# Side-chain swaps in a minibinder against a GIY-YIG domain-containing protein

The surface this binder covers is built from strands, neighbouring helices and loops, and it mixes aromatic and aliphatic side chains with polar groups near the end of the chain. It belongs to a GIY-YIG domain-containing protein from Pseudomonadota, and the sequence here may be one domain of that protein.

Target sequence: MPAKAGIHGVSDQPFAWVYILASQKSGTLYVGVTTRLIERIAEHREGRAAGFTKRYKVDRLVHLEPFGDINDAIAREKGLKKWRRAWKVELIEKGNPDWRDLWYDLNR

The binder is a helical miniprotein of 89 residues.

Starting sequence: MTAREVARRFMRRLRRRIEAWMRRHGGRRPTRAEAVREARALARRRFPRRIVARAMRKYDRLAAVPGLTDEQAVHLLIWLIVRQWEAAQ

Here is the predicted structure of the unmutated complex.
């Protein structure tokens, strides 16, 4: 049976996060999942996350989705990775039309 | 007590508070604003005023930008409160 997901069924599991990074507005996108949001995004921004995001400087945090269950976050992340780029852009712009860097809202 | 344990206990208490709220309102589910108000009220009873105020300011900025569901918005607020509390330890 799935865990409770509604407000009145708020889970006591650790938070997990699905996030989308961009190199710039309408730029290259990267989808990730983490239970340590601040540390993980800092790693991307400081060039300490190996691979794609370092190589292409994909470090602007443009979209966030919190989850009470890591398995739900992993499933969401896998789903988003299969989405067409246009669909990911639409998702980002629904909540963040200017592609603002959300890092400063989390870390200040 | 760990930030994870603090968050877990707060979530459990908020759930009970929302359930009681629903009973008083004929079983109706609260809107996002109503749920956030209840979470803020609970947080003011359990955390220092400055921590709650900082979390609410960050919540207001973040909730306006991402296209969050109502559940996600409440989780974001809880995460912000606990993060501010943890930073002050």

All structures and effects on binding here are computed from a model's assessment of the interface, and none is measured. Each mutant is made from, and compared with, the best design so far, called the parent sequence.

## 1. E71D and R83Y

The swaps E71D and R83Y, both in binder helix 4, are disfavored by the calculation. Glu71 rests against target Ala5, whereas the shorter Asp71 meets Gly6 and Ile7 and hydrogen-bonds to the Ile7 backbone. Tyr83 keeps the arginine's contact with target Ile38 but loses its hydrogen bond to Asn107. That loss may outweigh the new bond, although neither swap is tested alone.

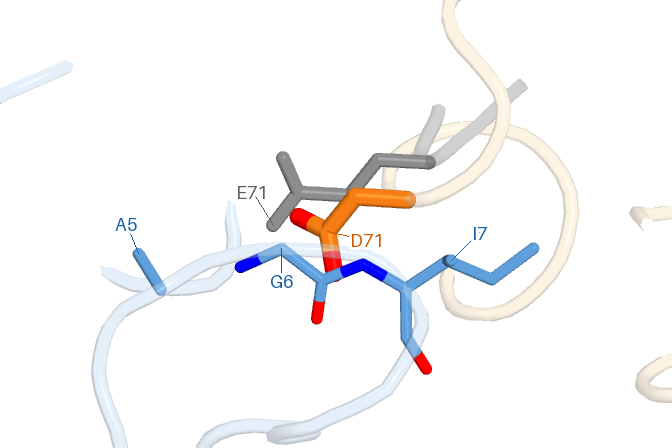
E71D beside target Ala5, Gly6 and Ile7, with the old side chain in gray, the new one in orange and target residues in blue. Only one of the repeated predictions is pictured each time, with dashes for its possible hydrogen bonds; the text follows the consensus of the predictions, so the two can differ.

## 2. R4L and Q72F

With R4L in helix 1 and Q72F in helix 4, predicted binding is weaker. In the parent sequence, Arg4 only grazes target Pro14, and Gln72 lies against target Pro66. Both swaps trade a polar side chain for a hydrophobic one, but the mutant cannot be placed reliably on the target, so its contacts offer no explanation.

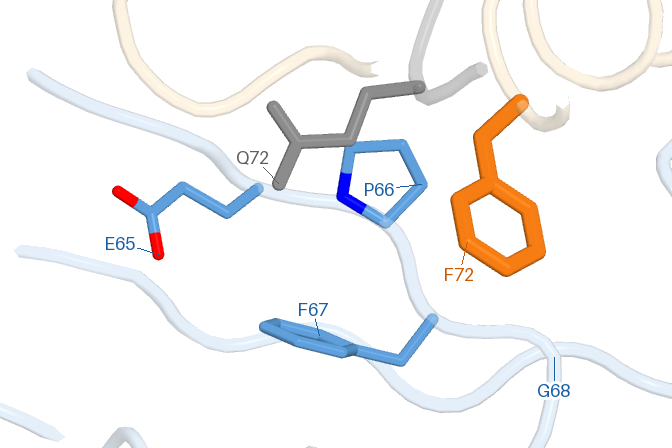
Q72F with target Glu65, Pro66, Phe67 and Gly68.

## 3. V65L

V65L, at the end of helix 3, leaves the modelled interaction essentially unchanged. Valine brushes target Gly95, while the longer leucine settles against Gly95 and Leu102. Binder Lys58 and Arg61 gain hydrogen bonds to the backbones of target Leu106 and Asp105, respectively, but Arg61 also approaches the positive charge of target Arg108. Repulsion may offset the gains, and the swap is not kept.

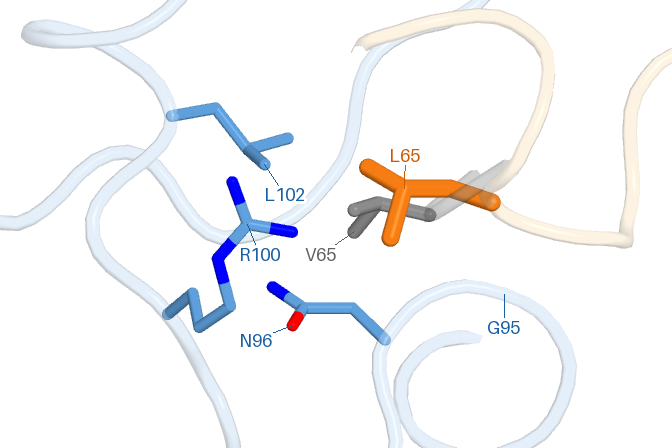
V65L near target Gly95, Asn96, Arg100 and Leu102.

## 4. M22S and Q72K

Pairing M22S in helix 1 with Q72K in helix 4 is predicted to diminish binding. The small serine gives up the contact that Met22 makes with target His8. Lys72 stays on target Pro66 and also reaches Phe67. Either the lost methionine packing or the added charge could be responsible.

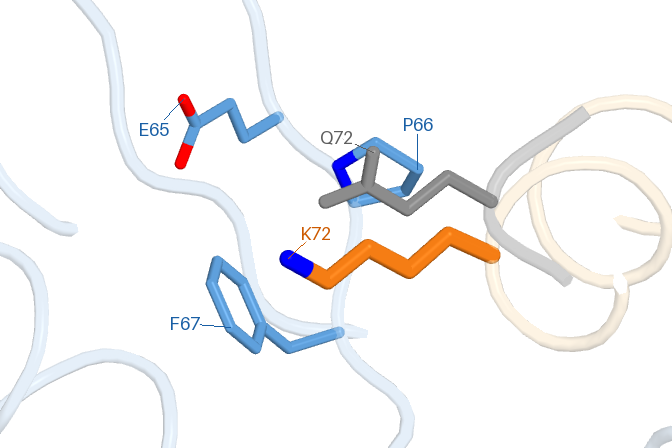
Q72K alongside target Glu65, Pro66 and Phe67.

## 5. W79I

The modelled interaction gets much weaker with W79I in helix 4. Trp79 spans a hydrophobic patch made of target Phe15, Trp17, Leu37, Ile38 and Leu106, and with isoleucine there is no dependable bound arrangement. Isoleucine is also hydrophobic, so the likely difference is the reach and broad, flat face of the indole ring.

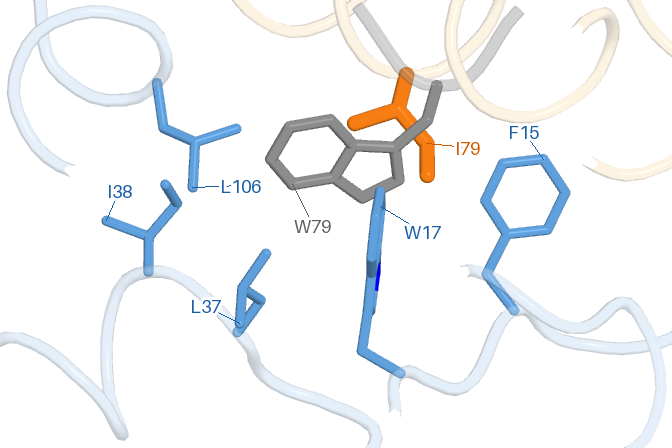
W79I among target Phe15, Trp17, Leu37, Ile38 and Leu106.

## 6. Q72K

On its own, Q72K is disfavored by the calculation. Lysine again adds target Phe67 to the Pro66 contact that glutamine already makes, so touching more of the target is not sufficient. One possible cost is partly burying a charge against nonpolar residues. This swap could account for the decline in mutant 4, though that does not show M22S to be harmless.

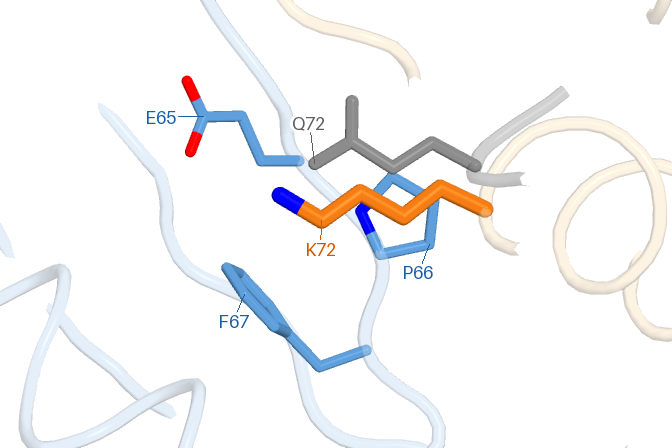
The Q72K swap and target Glu65, Pro66 and Phe67.

## 7. W79A

Predicted binding is far weaker for W79A. Alanine leaves only a methyl group where tryptophan bridges the target's Phe15, Trp17 and nearby aliphatic side chains, and the binder's placement becomes uncertain. Together with W79I, this suggests that Trp79 anchors the interface.

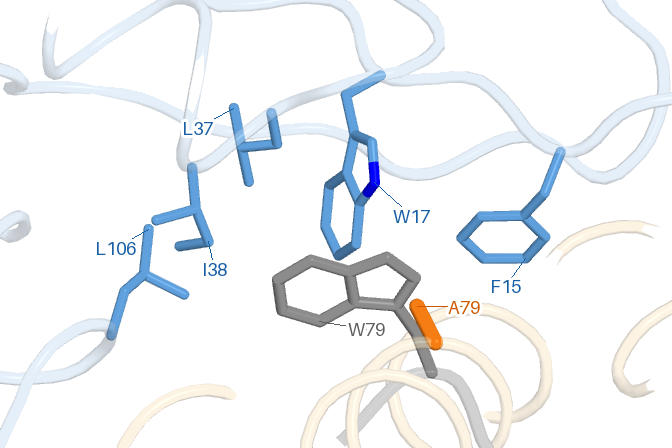
W79A facing target Phe15, Trp17, Leu37, Ile38 and Leu106.

## 8. K58Y and W79Y

The calculation strongly disfavors K58Y in helix 3 combined with W79Y in helix 4. The swaps remove both the lysine that hydrogen-bonds to the backbone of target Arg108 and the tryptophan on the hydrophobic patch, and no trustworthy complex emerges. A smaller, more polar aromatic ring may be inadequate at position 79, but K58Y could share the blame.

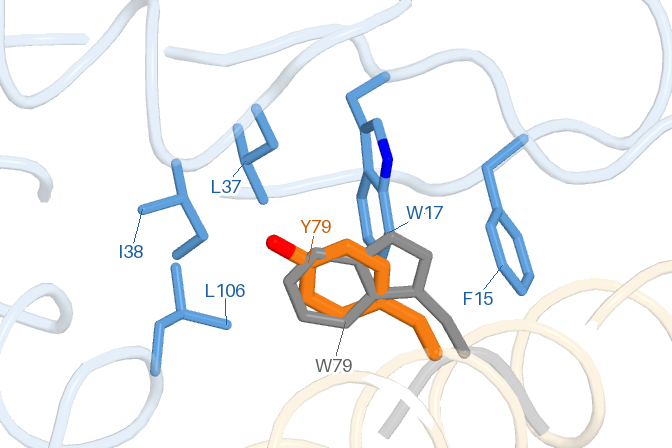
W79Y with target Phe15, Trp17, Leu37, Ile38 and Leu106.

## 9. H75L

H75L, in helix 4, is predicted to boost binding greatly. His75 touches only target Phe15, whereas leucine also contacts the strand residues Pro66 and Phe67. Elsewhere, binder Ala7 meets target Pro14, and binder Lys58 gains a hydrogen bond to the backbone of target Leu106. An aliphatic side chain probably fits among these nonpolar rings better than the polar imidazole does. This mutant replaces the starting design as the parent sequence.

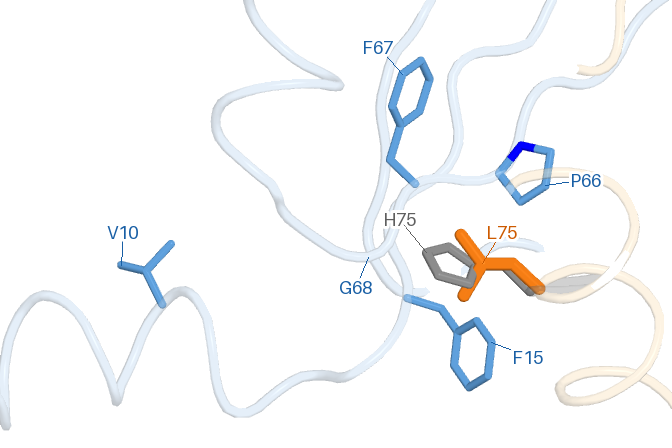
H75L amid target Val10, Phe15, Pro66, Phe67 and Gly68.

## 10. V65A and G67V

With V65A at the end of helix 3 and G67V in the following loop, the modelled interaction gets stronger. Where Val65 only skims target Gly95, Ala65 contacts Asn96 and Leu102 and forms a backbone-to-backbone hydrogen bond with Asn96. Val67 leans on target Lys94, where glycine had no stable partner. Binder Ala7 loses its contact with target Pro14, as does Leu75 with target Phe15. A closer fit around the loop may explain the gain, but neither swap can be credited alone. Both are carried forward.

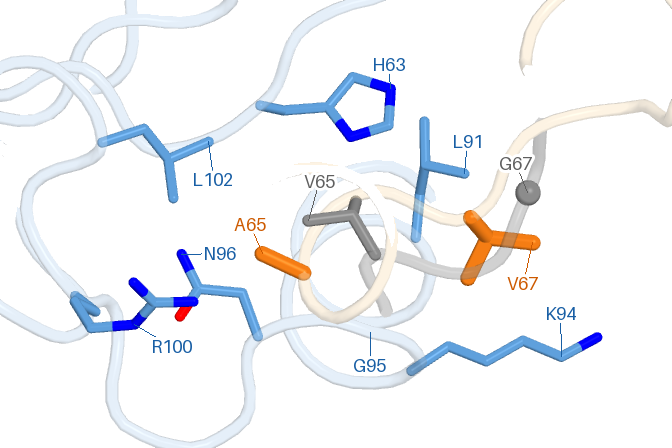
V65A and G67V with target residues including Leu91, Lys94, Gly95, Asn96 and Leu102.

## 11. P66I

The loop swap P66I is favored by the calculation. The binder's proline makes only glancing contact with target His63, Leu64 and Leu102, while isoleucine nestles against both leucines. Its branched hydrocarbon plausibly suits that surface, and removing the proline ring may also let the loop adjust. Ile66 joins the parent sequence.

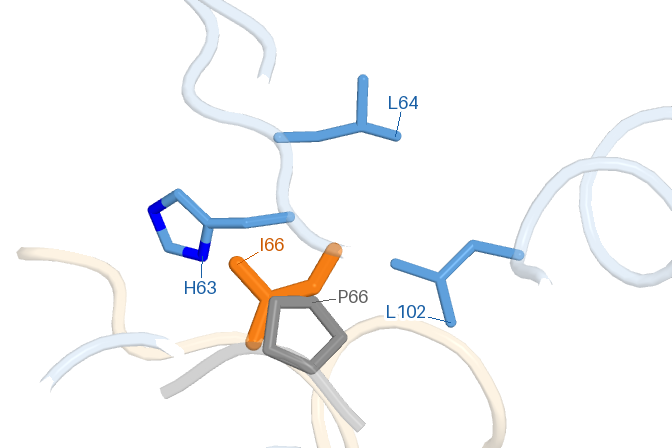
P66I next to target His63, Leu64 and Leu102.

## 12. D70I and Q72H

When D70I and Q72H are made together in helix 4, predicted binding is weaker. Position 70 has no lasting target contact with either residue. In this parent sequence, Gln72 both rests on target Pro66 and hydrogen-bonds to its backbone; histidine touches Glu65 and Pro66 but lacks that bond. Binder Ala65 firms up a contact with target Asn96 that had faded, while Val67 leaves target Leu91 and Arg83 loses its bond to target Asn107. The missing hydrogen bonds are a plausible cause, though D70I may contribute.

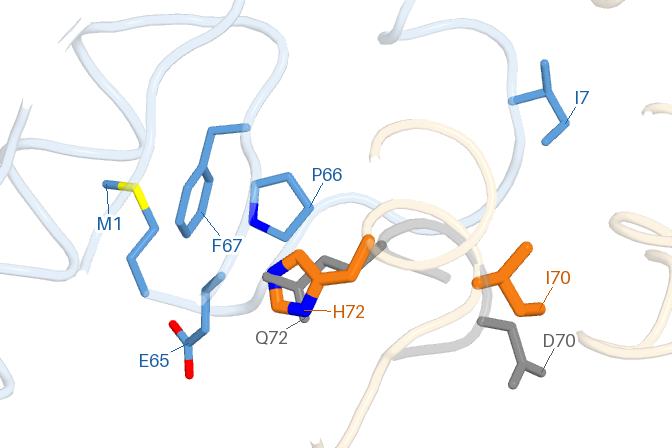
Q72H and D70I with target Met1, Ile7, Glu65, Pro66 and Phe67.

## 13. R61D and L75R

R61D in helix 3 plus L75R in helix 4 makes no appreciable difference to predicted binding. Asp61 replaces a salt bridge to target Asp105 with a pair of nearby negative charges. Arg75 keeps leucine's contacts with target Pro66 and Phe67 and adds Phe15 and Gly68, perhaps using its long hydrocarbon stem. Binder Ala7, Met11 and Leu62 also pick up target Gln13, Phe15 and Leu102, respectively. Extra packing may balance the repulsion, or both swaps may matter little. Neither is kept.

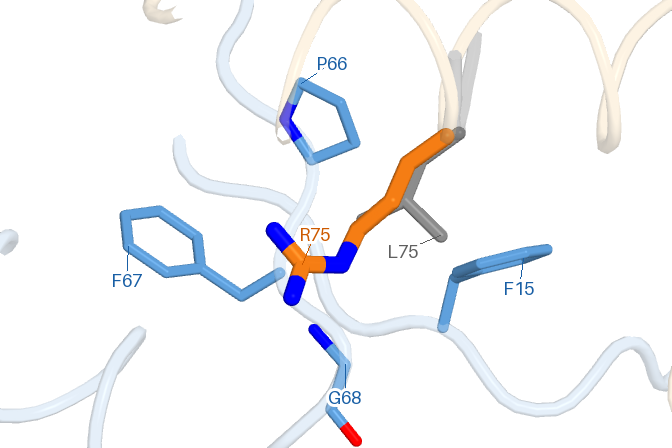
L75R beside target Phe15, Pro66, Phe67 and Gly68.

## 14. L76V

L76V, in helix 4, is predicted to diminish binding. Valine retains leucine's contact with target Trp17 and adds Pro66, and binder Met11 gains target Phe15, so the contacts do not explain the decline. The shorter, beta-branched valine may fit less snugly or suit the helix less well.

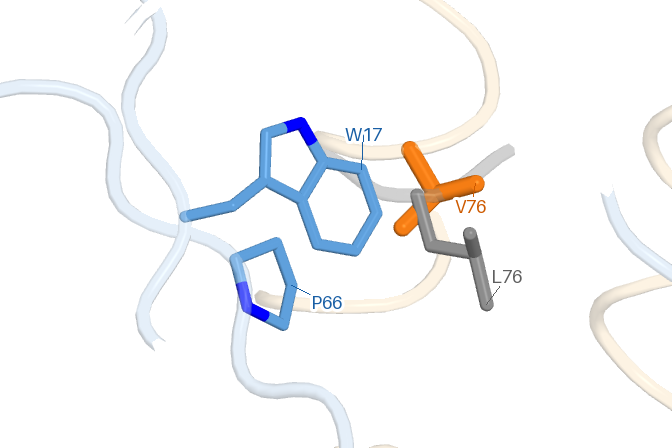
L76V with target Trp17 and Pro66.

## 15. A65F and W79I

The mutant carrying A65F in helix 3 and W79I in helix 4 is disfavored by the calculation. Phe65 lies against target Asn96, Arg100 and Leu102, which alanine by now touches only lightly. Ile79 holds target Phe15 and Trp17 but no longer reaches Leu37, Ile38 or Leu106. Binder Arg61 trades its salt bridge with target Asp105 for a hydrogen bond to the Arg108 backbone, binder Lys58 gains packing against target Leu106, and binder Arg83 loses its bond to target Asn107.

Incomplete coverage of the hydrophobic patch is the likely cost. The drop is smaller than for W79I in mutant 5, but either Phe65 or the swaps adopted since could be cushioning it.

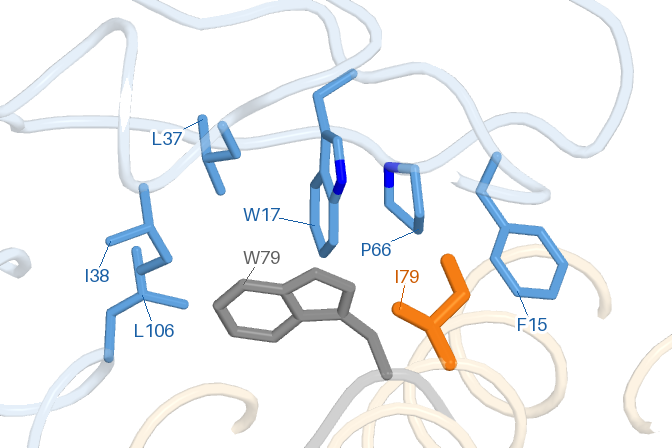
W79I with target Phe15, Trp17, Leu37, Ile38, Pro66 and Leu106.

## 16. R29A and L76W

With R29A in a loop and L76W in helix 4, the modelled interaction gets far weaker. Arg29 has no regular target partner, and Ala29 scarcely reaches target Lys4. Trp76 extends beyond leucine's contact with target Trp17 to Leu64, Pro66 and Leu106. Binder Arg8 gains a salt bridge to target Asp12 and a hydrogen bond to the Ser11 backbone, while binder Val67 loses target Leu91. These mostly added contacts do not account for the result. The bulky ring may disturb how helix 4 sits, although an effect of R29A cannot be excluded.

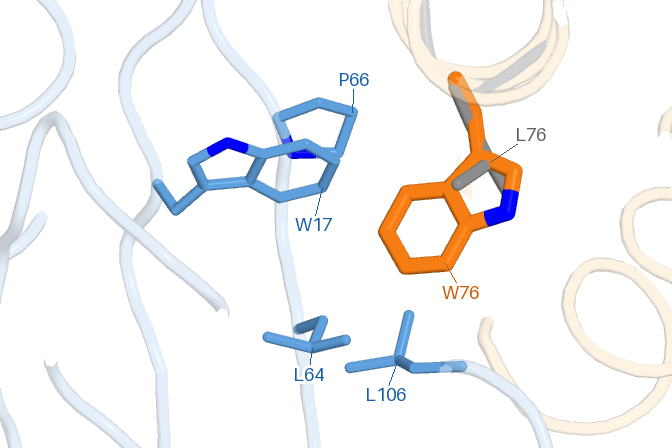
L76W among target Trp17, Leu64, Pro66 and Leu106.

## The resulting design

The best design overall is mutant 11, which carries V65A, P66I, G67V and H75L. Its predicted binding is far stronger than that of the starting design, and its interface is modelled with confidence.

Final sequence: MTAREVARRFMRRLRRRIEAWMRRHGGRRPTRAEAVREARALARRRFPRRIVARAMRKYDRLAAAIVLTDEQAVLLLIWLIVRQWEAAQ

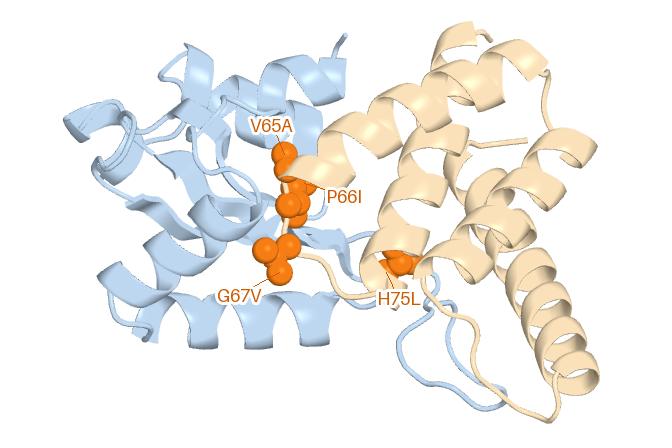
The whole final complex, with the target in pale blue, the binder in pale orange and side chains that differ from the start as orange spheres.

## What this target wants

The predictions favor a largely hydrophobic face on binder helix 4. Tryptophan at position 79 covers target Phe15, Trp17, Leu37, Ile38 and Leu106, flanked by binder Leu76 on Trp17 and binder Ile78 on Phe15. Position 75 does well with a side chain that reaches target Pro66 and Phe67: leucine gives the largest predicted gain, and arginine is tolerated alongside R61D. In the preceding loop, the calculation favors branched aliphatic residues after a small Ala65, with Ile66 on target Leu64 and Leu102 and Val67 on target Leu91 and Lys94.

Polar residues complete the modelled interface. Binder Gln72 bonds to the backbone of target Pro66, Arg83 to target Asn107, and Lys58 to the backbones of target Leu106 and Arg108, while Arg61 pairs with target Asp105. Of these, only Gln72 is tested alone.

The predictions argue against shrinking Trp79, replacing Gln72 with lysine and probably with a ring, or changing Leu76 to valine or, probably, tryptophan. They appear to reward side chains that match the local shape and chemistry, since several mutants touch more of the target yet have weaker predicted binding.